# A helical minibinder against a cellobiose-specific IIA component

The target is the cellobiose-specific IIA component of a sugar phosphotransferase system (PTS) from Erysipelotrichaceae, or possibly one domain of it. The site is a helical surface of mixed hydrophobic, polar and charged side chains, which a 71-residue minibinder meets with two helices and the loop between them.

Target sequence: MNEVDLTQKIEQRLLMIVAHAGDANAKVFDAIDEYESGDTERAYAILDEAQKELLIAHRSQYELMNEEAQGEEIVPSILMIHAMDICMNAANSIQYTKRLIALLETKK

Starting binder: SYAEAVRIAEEMVDMHEDTLGLIQRVARIARKAGNEDALKFAQELVVMQRGHVAVARARRKKARQEKAEHS

Structure prediction before any mutation:
Amino acid sequence: MNEVDLTQKIEQRLLMIVAHAGDANAKVFDAIDEYESGDTERAYAILDEAQKELLIAHRSQYELMNEEAQGEEIVPSILMIHAMDICMNAANSIQYTKRLIALLETKK
Amino acid sequence: SYAEAVRIAEEMVDMHEDTLGLIQRVARIARKAGNEDALKFAQELVVMQRGHVAVARARRKKARQEKAEHS
């Protein structure tokens, strides 16, 4: 596999990570929509779906890092930083929303 | 590339601004419910998220300036 092919595979994998993390983040908005409509159980179910989607992104990210540890050169890129930032934003959004809903529910 | 850096920086601003809007929406829900604990937590998140937006906007400005200098 030449360097161009390897770079394209890494980039495609990073774009998949971005897509999964983006979908997880979008589900957080859907969960808030359901909560505001009064369907708290559905809101939690969507947040669980968002967490599962994020785990897919994290697993792909972990596998990419493991390949680098096995002798591949680490090449930090703007796309890699972007993928990590989107994952962090999605993880925080899921956690913060779960906590906010829990707080709202304890005083109903 | 410079064009890709600008595109990514613009997406980061959009994402952080959308997240700020989400947090502000939850703060309004907490205020309407009279839930002081949820409101206080959401307001703390708003302050933090405004910082993230400010950083993303600065990075977008720098990326746009660098693209203009090299185009």

Every structure and binding outcome here comes from prediction, and nothing has been measured. Each mutant is made from the best binder so far, called the template, and compared with it.

## The middle of the interface and its edges

The first mutant changes Leu22 to Val and Ala42 to Ile. Leu22, on binder helix 1, rests against the target's Phe29 and Ile32, while Ala42, on helix 2, grazes its Leu100. Predicted binding is far weaker. The model cannot place the binder reliably, so there are no new contacts to read. Valine may be too short or isoleucine too bulky, but the pair cannot tell us which.

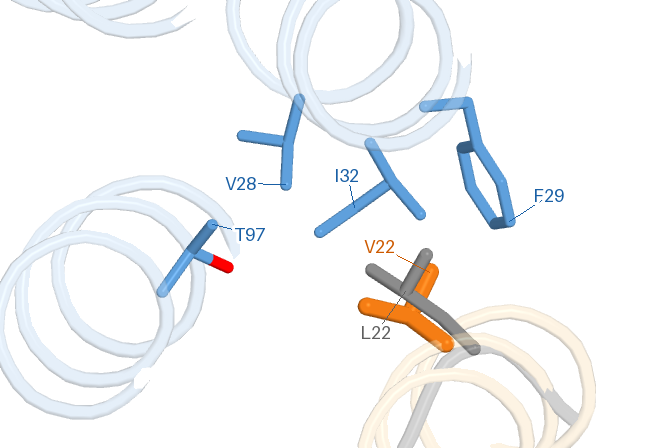
Leu22 to Val near target Phe29 and Ile32, with the old side chain gray, the new one orange and target residues blue. Throughout, dashed lines are the polar contacts of just the one model drawn; the discussion ignores those that don't recur across predictions.

Ala42 to Leu, on its own, enlarges the side chain that brushes target Leu100. This mutant scores far below the template and has no dependable binding geometry. The position probably has room for little more than a methyl group.

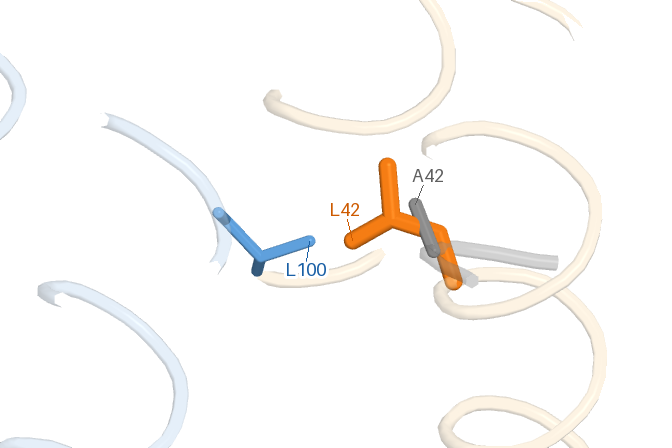
Ala42 to Leu beside target Leu100.

Arg25 to Ala shortens a helix 1 residue that lies across target Ile32 and forms salt bridges with Asp33 and Glu36. By the model, the mutant is much less likely to bind. No convincing complex forms, plausibly because alanine can neither cover the isoleucine nor pair with the acids.

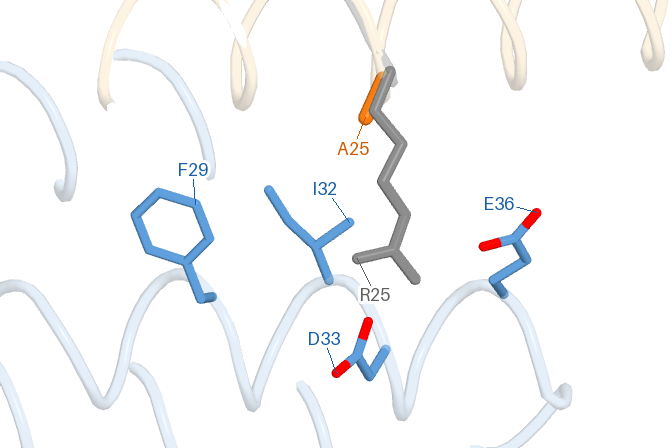
Arg25 to Ala with target Ile32, Asp33 and Glu36.

On helix 2, Asp37 to Tyr comes with Phe41 to Tyr. The aspartate skims target Leu103 and Lys107, and the phenylalanine sits among the target's Tyr96, Arg99, Leu100 and Leu103. The pair is predicted to destabilize the complex greatly, leaving its arrangement uncertain. Burying a hydroxyl at position 41 could be costly, though the new ring at 37 may also interfere.

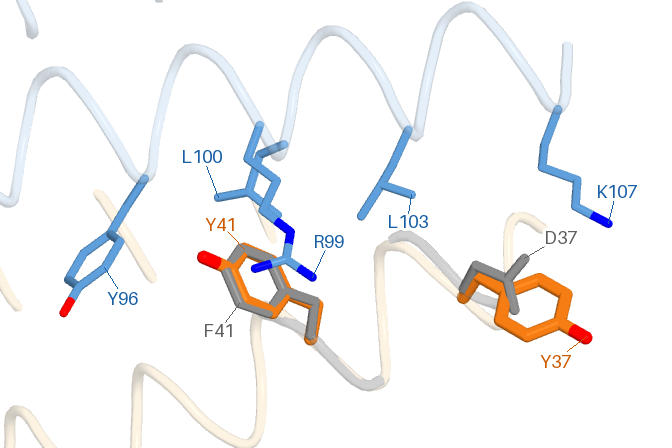
Phe41 to Tyr and Asp37 to Tyr with target Tyr96, Arg99, Leu100, Leu103 and Lys107.

Thr19 to Ser and Leu22 to Ile are conservative mutations on helix 1, where the threonine hydrogen-bonds to target Asn89 and the leucine meets Phe29 and Ile32. The mutant scores below the template. Ser19 bonds to target Asn89 and Ser93, and Ile22 adds target Val28 to the leucine's partners. Binder Glu4 and Ala42 also settle against target Leu79 and Leu100, respectively. These added contacts do not explain the loss, though isoleucine's β-branch may sit less comfortably in the helix.

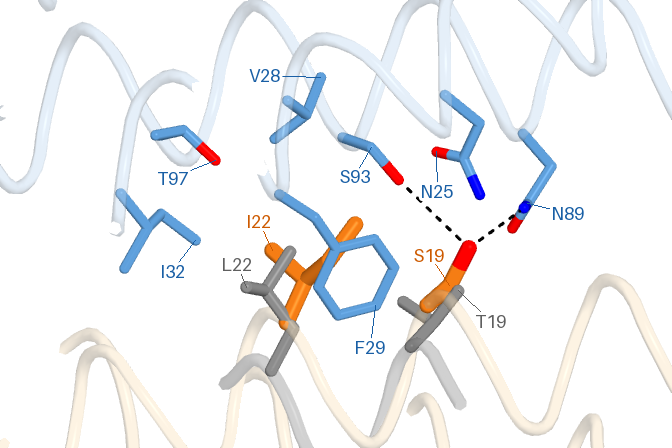
Leu22 to Ile and Thr19 to Ser with target Val28, Phe29, Ile32, Asn89 and Ser93.

## Around the binder's turn

Ala30 to Ile, late in helix 1, is combined with Phe41 to Tyr. The alanine only just reaches target Leu104, and the phenylalanine occupies the patch from Tyr96 to Leu103. Predicted binding is much weaker, with no trustworthy placement of the binder. Tyr41 is again a suspect, but it is not isolated, and crowding at position 30 would serve equally well as an explanation.

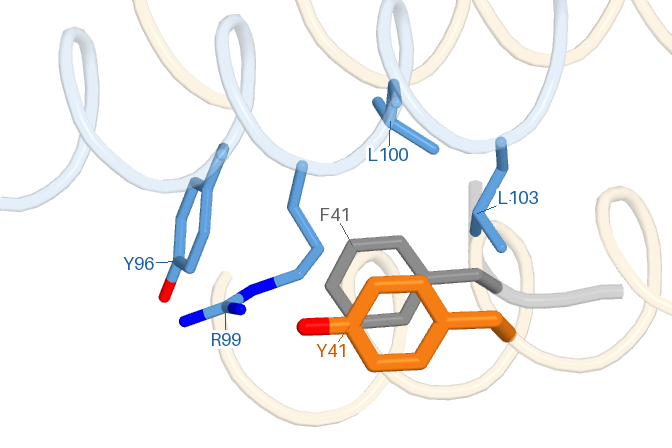
Phe41 to Tyr among target Tyr96, Arg99, Leu100 and Leu103.

Ala33 to Leu and Asp37 to Ser flank the loop. Ala33 has no steady partner, and Asp37 lightly contacts target Leu103 and Lys107. The model makes this mutant far less likely to bind. Leu33 grazes target Leu104 and Ser37 grazes Leu103, changes too modest to account for the drop. Losing a negative charge near the target's lysine may contribute.

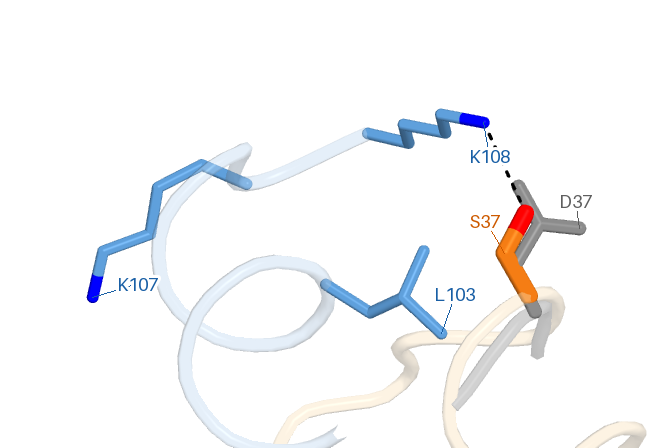
Asp37 to Ser near target Leu103 and Lys107.

Ile29 to Met alters a helix 1 residue that leans on target Glu36. The mutant scores far above the starting design and becomes the template. Met29 keeps that contact and also reaches target Tyr35, probably because a longer, flexible, unbranched chain can lie against the ring. The helix seems to reseat as well: binder Met15 now touches target Asp85, binder His16 hydrogen-bonds to it, and binder Glu4 is no longer close to the like charge of target Glu11.

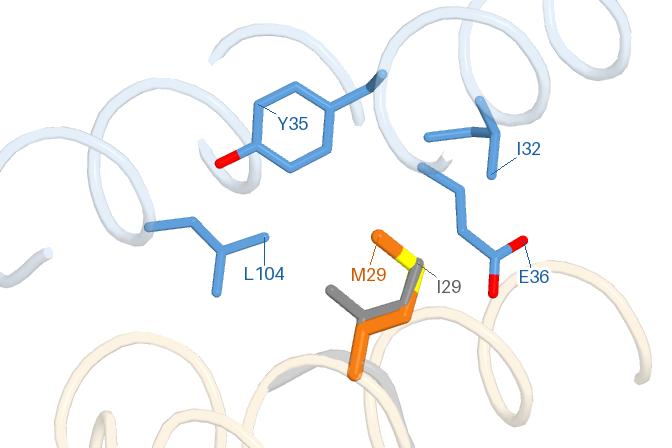
Ile29 to Met with target Ile32, Tyr35 and Glu36.

With Met29 carried forward, Ala30 to Leu enlarges its neighbour, which has only a glancing contact with target Leu104. This is predicted to destabilize the complex severely, and the binder finds no well-defined position. As with the earlier isoleucine here, extra bulk probably obstructs close packing.

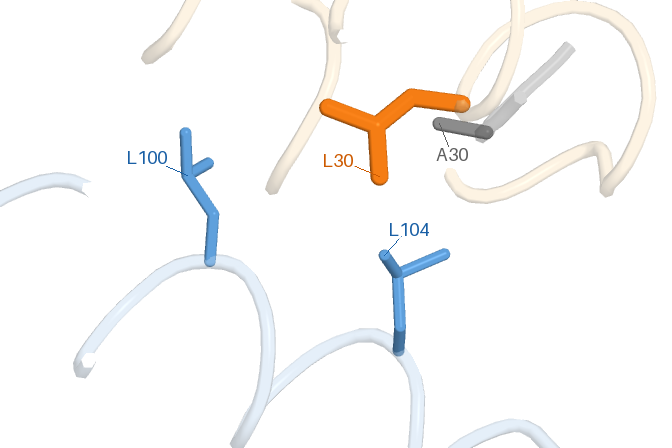
Ala30 to Leu near target Leu100 and Leu104.

## Along helices 1 and 2

Glu11 to Arg is paired with Asp37 to Glu. In this template, binder Glu11 hydrogen-bonds to target His82, and Asp37 forms a salt bridge with target Lys107. Predicted binding is far weaker. Both interactions disappear, leaving Arg11 brushing target Val18 and Glu37 lying against Leu103. Binder Phe41 also loses target Tyr96, and binder Leu45 loses target Leu100. The charge reversal is the more drastic chemistry, but either mutation could shift the binder.

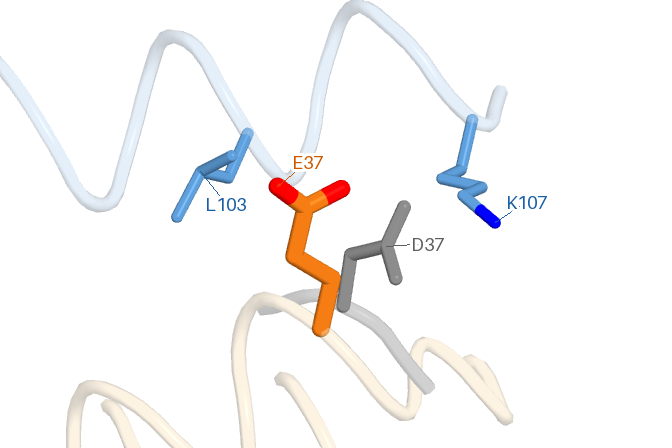
Asp37 to Glu with target Leu103 and Lys107.

Ala5 to Ser, at a helix 1 position with no lasting target contact, accompanies Phe41 to Leu, where the ring meets target Tyr96, Arg99, Leu100 and Leu103. By the model this mutant is more likely to bind, and both mutations enter the template. Ser5 just reaches target Ile78, while Leu41 gives up Tyr96 and keeps the ring's other partners. Leucine may fit the patch more easily, but the gain belongs to the pair.

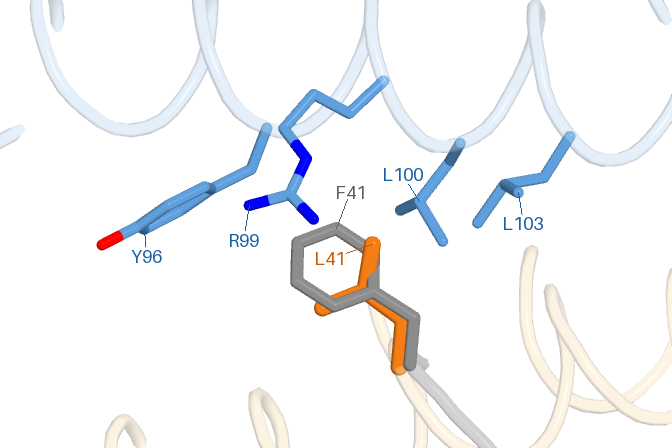
Phe41 to Leu with target Tyr96, Arg99, Leu100 and Leu103.

His16 to Lys replaces a helix 1 ring that both rests on target Asp85 and hydrogen-bonds to it. The result scores far below the template. Lys16 does make a salt bridge with Asp85, but binder Met15 loses its contact with that residue. A mobile charge is apparently a poor substitute for a compact ring that supplies packing too.

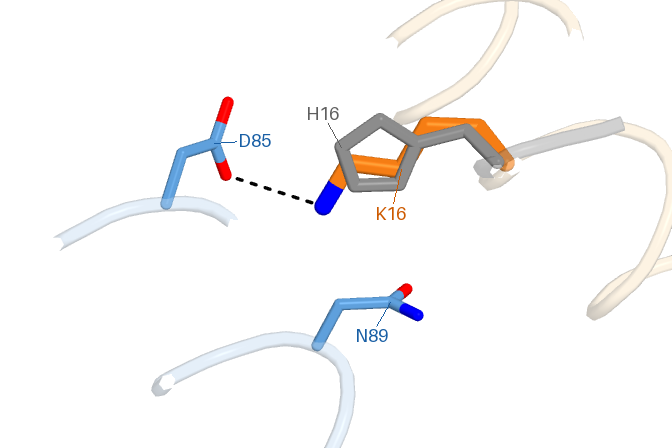
His16 to Lys beside target Asp85 and Asn89.

Met15 to Tyr is made together with Asp37 to Glu. The methionine nestles among target Asp85, Ile86 and Asn89, and the aspartate now merely skims Leu103. The model predicts strong destabilization of the complex. Tyr15 trades target Asp85 for Asn25, keeps Ile86 and Asn89, and hydrogen-bonds to the Ile86 backbone, while Glu37 stays marginal. A rigid ring may fit worse than methionine, although Glu37 also appeared in an earlier low-scoring mutant and cannot be cleared.

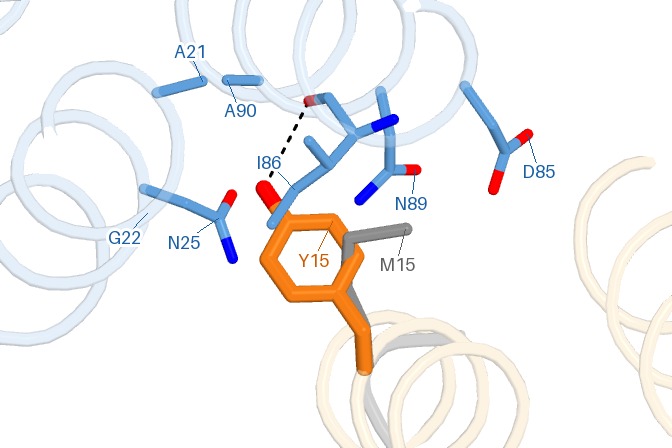
Met15 to Tyr with target Asn25, Asp85, Ile86 and Asn89.

Asp18 to Glu lengthens a helix 1 side chain at the fringe of target Phe29, while Leu41 to Phe restores the ring where leucine contacts target Arg99, Leu100 and Leu103. Predicted binding is essentially unchanged, and the template keeps Asp18 and Leu41. Glu18 remains peripheral, and Phe41 regains target Tyr96. Either hydrophobic residue seems acceptable at 41, which cautions against crediting leucine alone for the earlier gain.

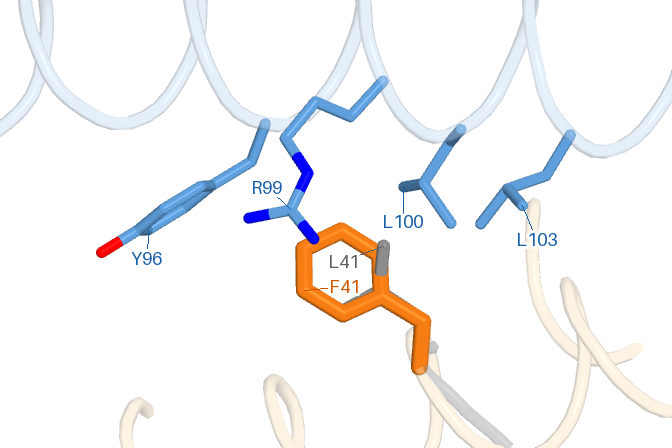
Leu41 to Phe among target Tyr96, Arg99, Leu100 and Leu103.

## The target's Ile32 patch and the binder's loop

Arg25 to Phe puts an aromatic ring where arginine covers target Ile32 and pairs with Asp33 and Glu36. The mutant is far less likely to bind, by the model, and its placement is unresolved. Since neither alanine nor a large hydrophobic residue substitutes, the positive charge is probably what matters.

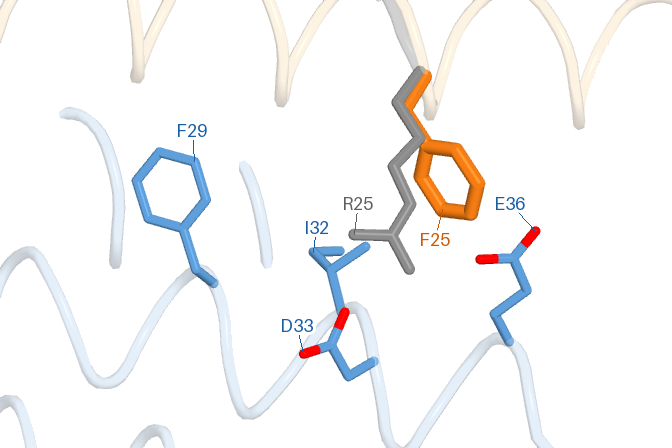
Arg25 to Phe, laid onto the template's pose, with target Ile32, Asp33 and Glu36.

Leu22 to Ile now appears alone, at the contact with target Phe29 and Ile32. It scores far below the template and yields no reliable complex. The drop is larger than when Ser19 accompanied it, though the template also differs. Every mutant with valine or isoleucine here loses ground, suggesting that the site needs leucine's shape, branched farther from the backbone.

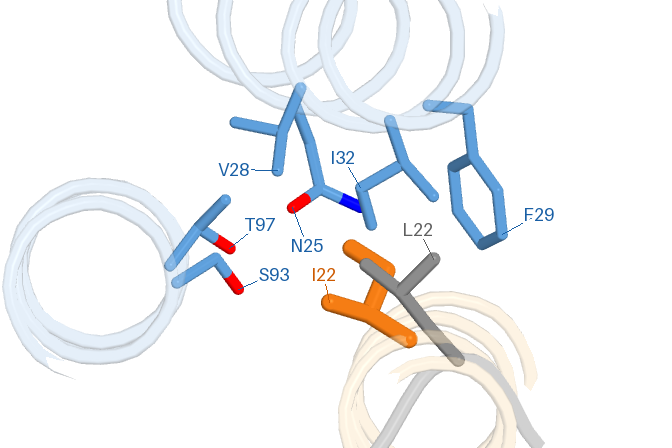
Leu22 to Ile with target Val28, Phe29 and Ile32.

Asn35 to Leu changes a loop residue that hydrogen-bonds to the backbone of target Leu103 and lies against Leu104 and Lys107. Predicted binding is much weaker. Leu35 retains the packing, but its side chain cannot make the hydrogen bond. Farther away, binder Glu11 loses its bond to target His82, and binder Leu45 parts from target Leu100. The asparagine probably pins the loop and so helps align both helices.

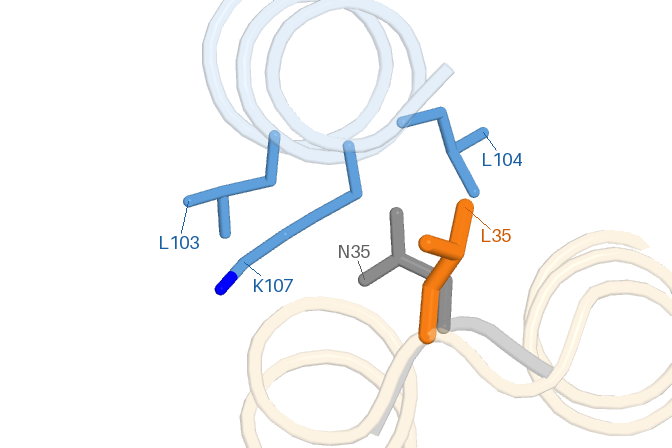
Asn35 to Leu with target Leu103, Leu104 and Lys107.

## The whole interface

The best design of the series carries Ala5 to Ser, Ile29 to Met and Phe41 to Leu. Its predicted binding is far stronger than that of the starting binder, and its interface is modelled with confidence.

Final binder: SYAESVRIAEEMVDMHEDTLGLIQRVARMARKAGNEDALKLAQELVVMQRGHVAVARARRKKARQEKAEHS

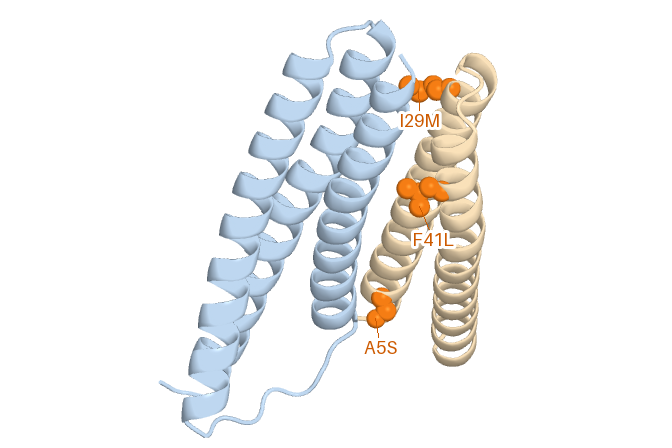
The final complex, with the target pale blue, the binder pale orange and side chains that differ from the start as orange spheres.

The predictions favor a binder whose helix 1 presents carefully shaped hydrophobic residues: Leu22 against target Phe29 and Ile32, Val26 between target Ile32 and Leu100, and a flexible Met29 reaching target Tyr35. Beside them, Arg25 supplies a positive charge for target Asp33 and Glu36. Earlier in that helix, binder Ile8, Met12 and Met15 cover the target from Ile78 to Asn89, while binder Glu11, His16 and Thr19 hydrogen-bond to target His82, Asp85 and Asn89, respectively. The loop does best with Asn35 bonding to the target backbone, and helix 2 with leucine or phenylalanine at 41, supported by Ala38 and Leu45.

The predictions disfavor bulk at binder positions 30 and 42, β-branching at 22, an uncharged residue at 25, lysine at 16 and loss of the amide at 35. Tyrosine at 15 or 41, arginine at 11 and replacements for Asp37 also deserve caution, though the evidence against them comes only from paired mutations.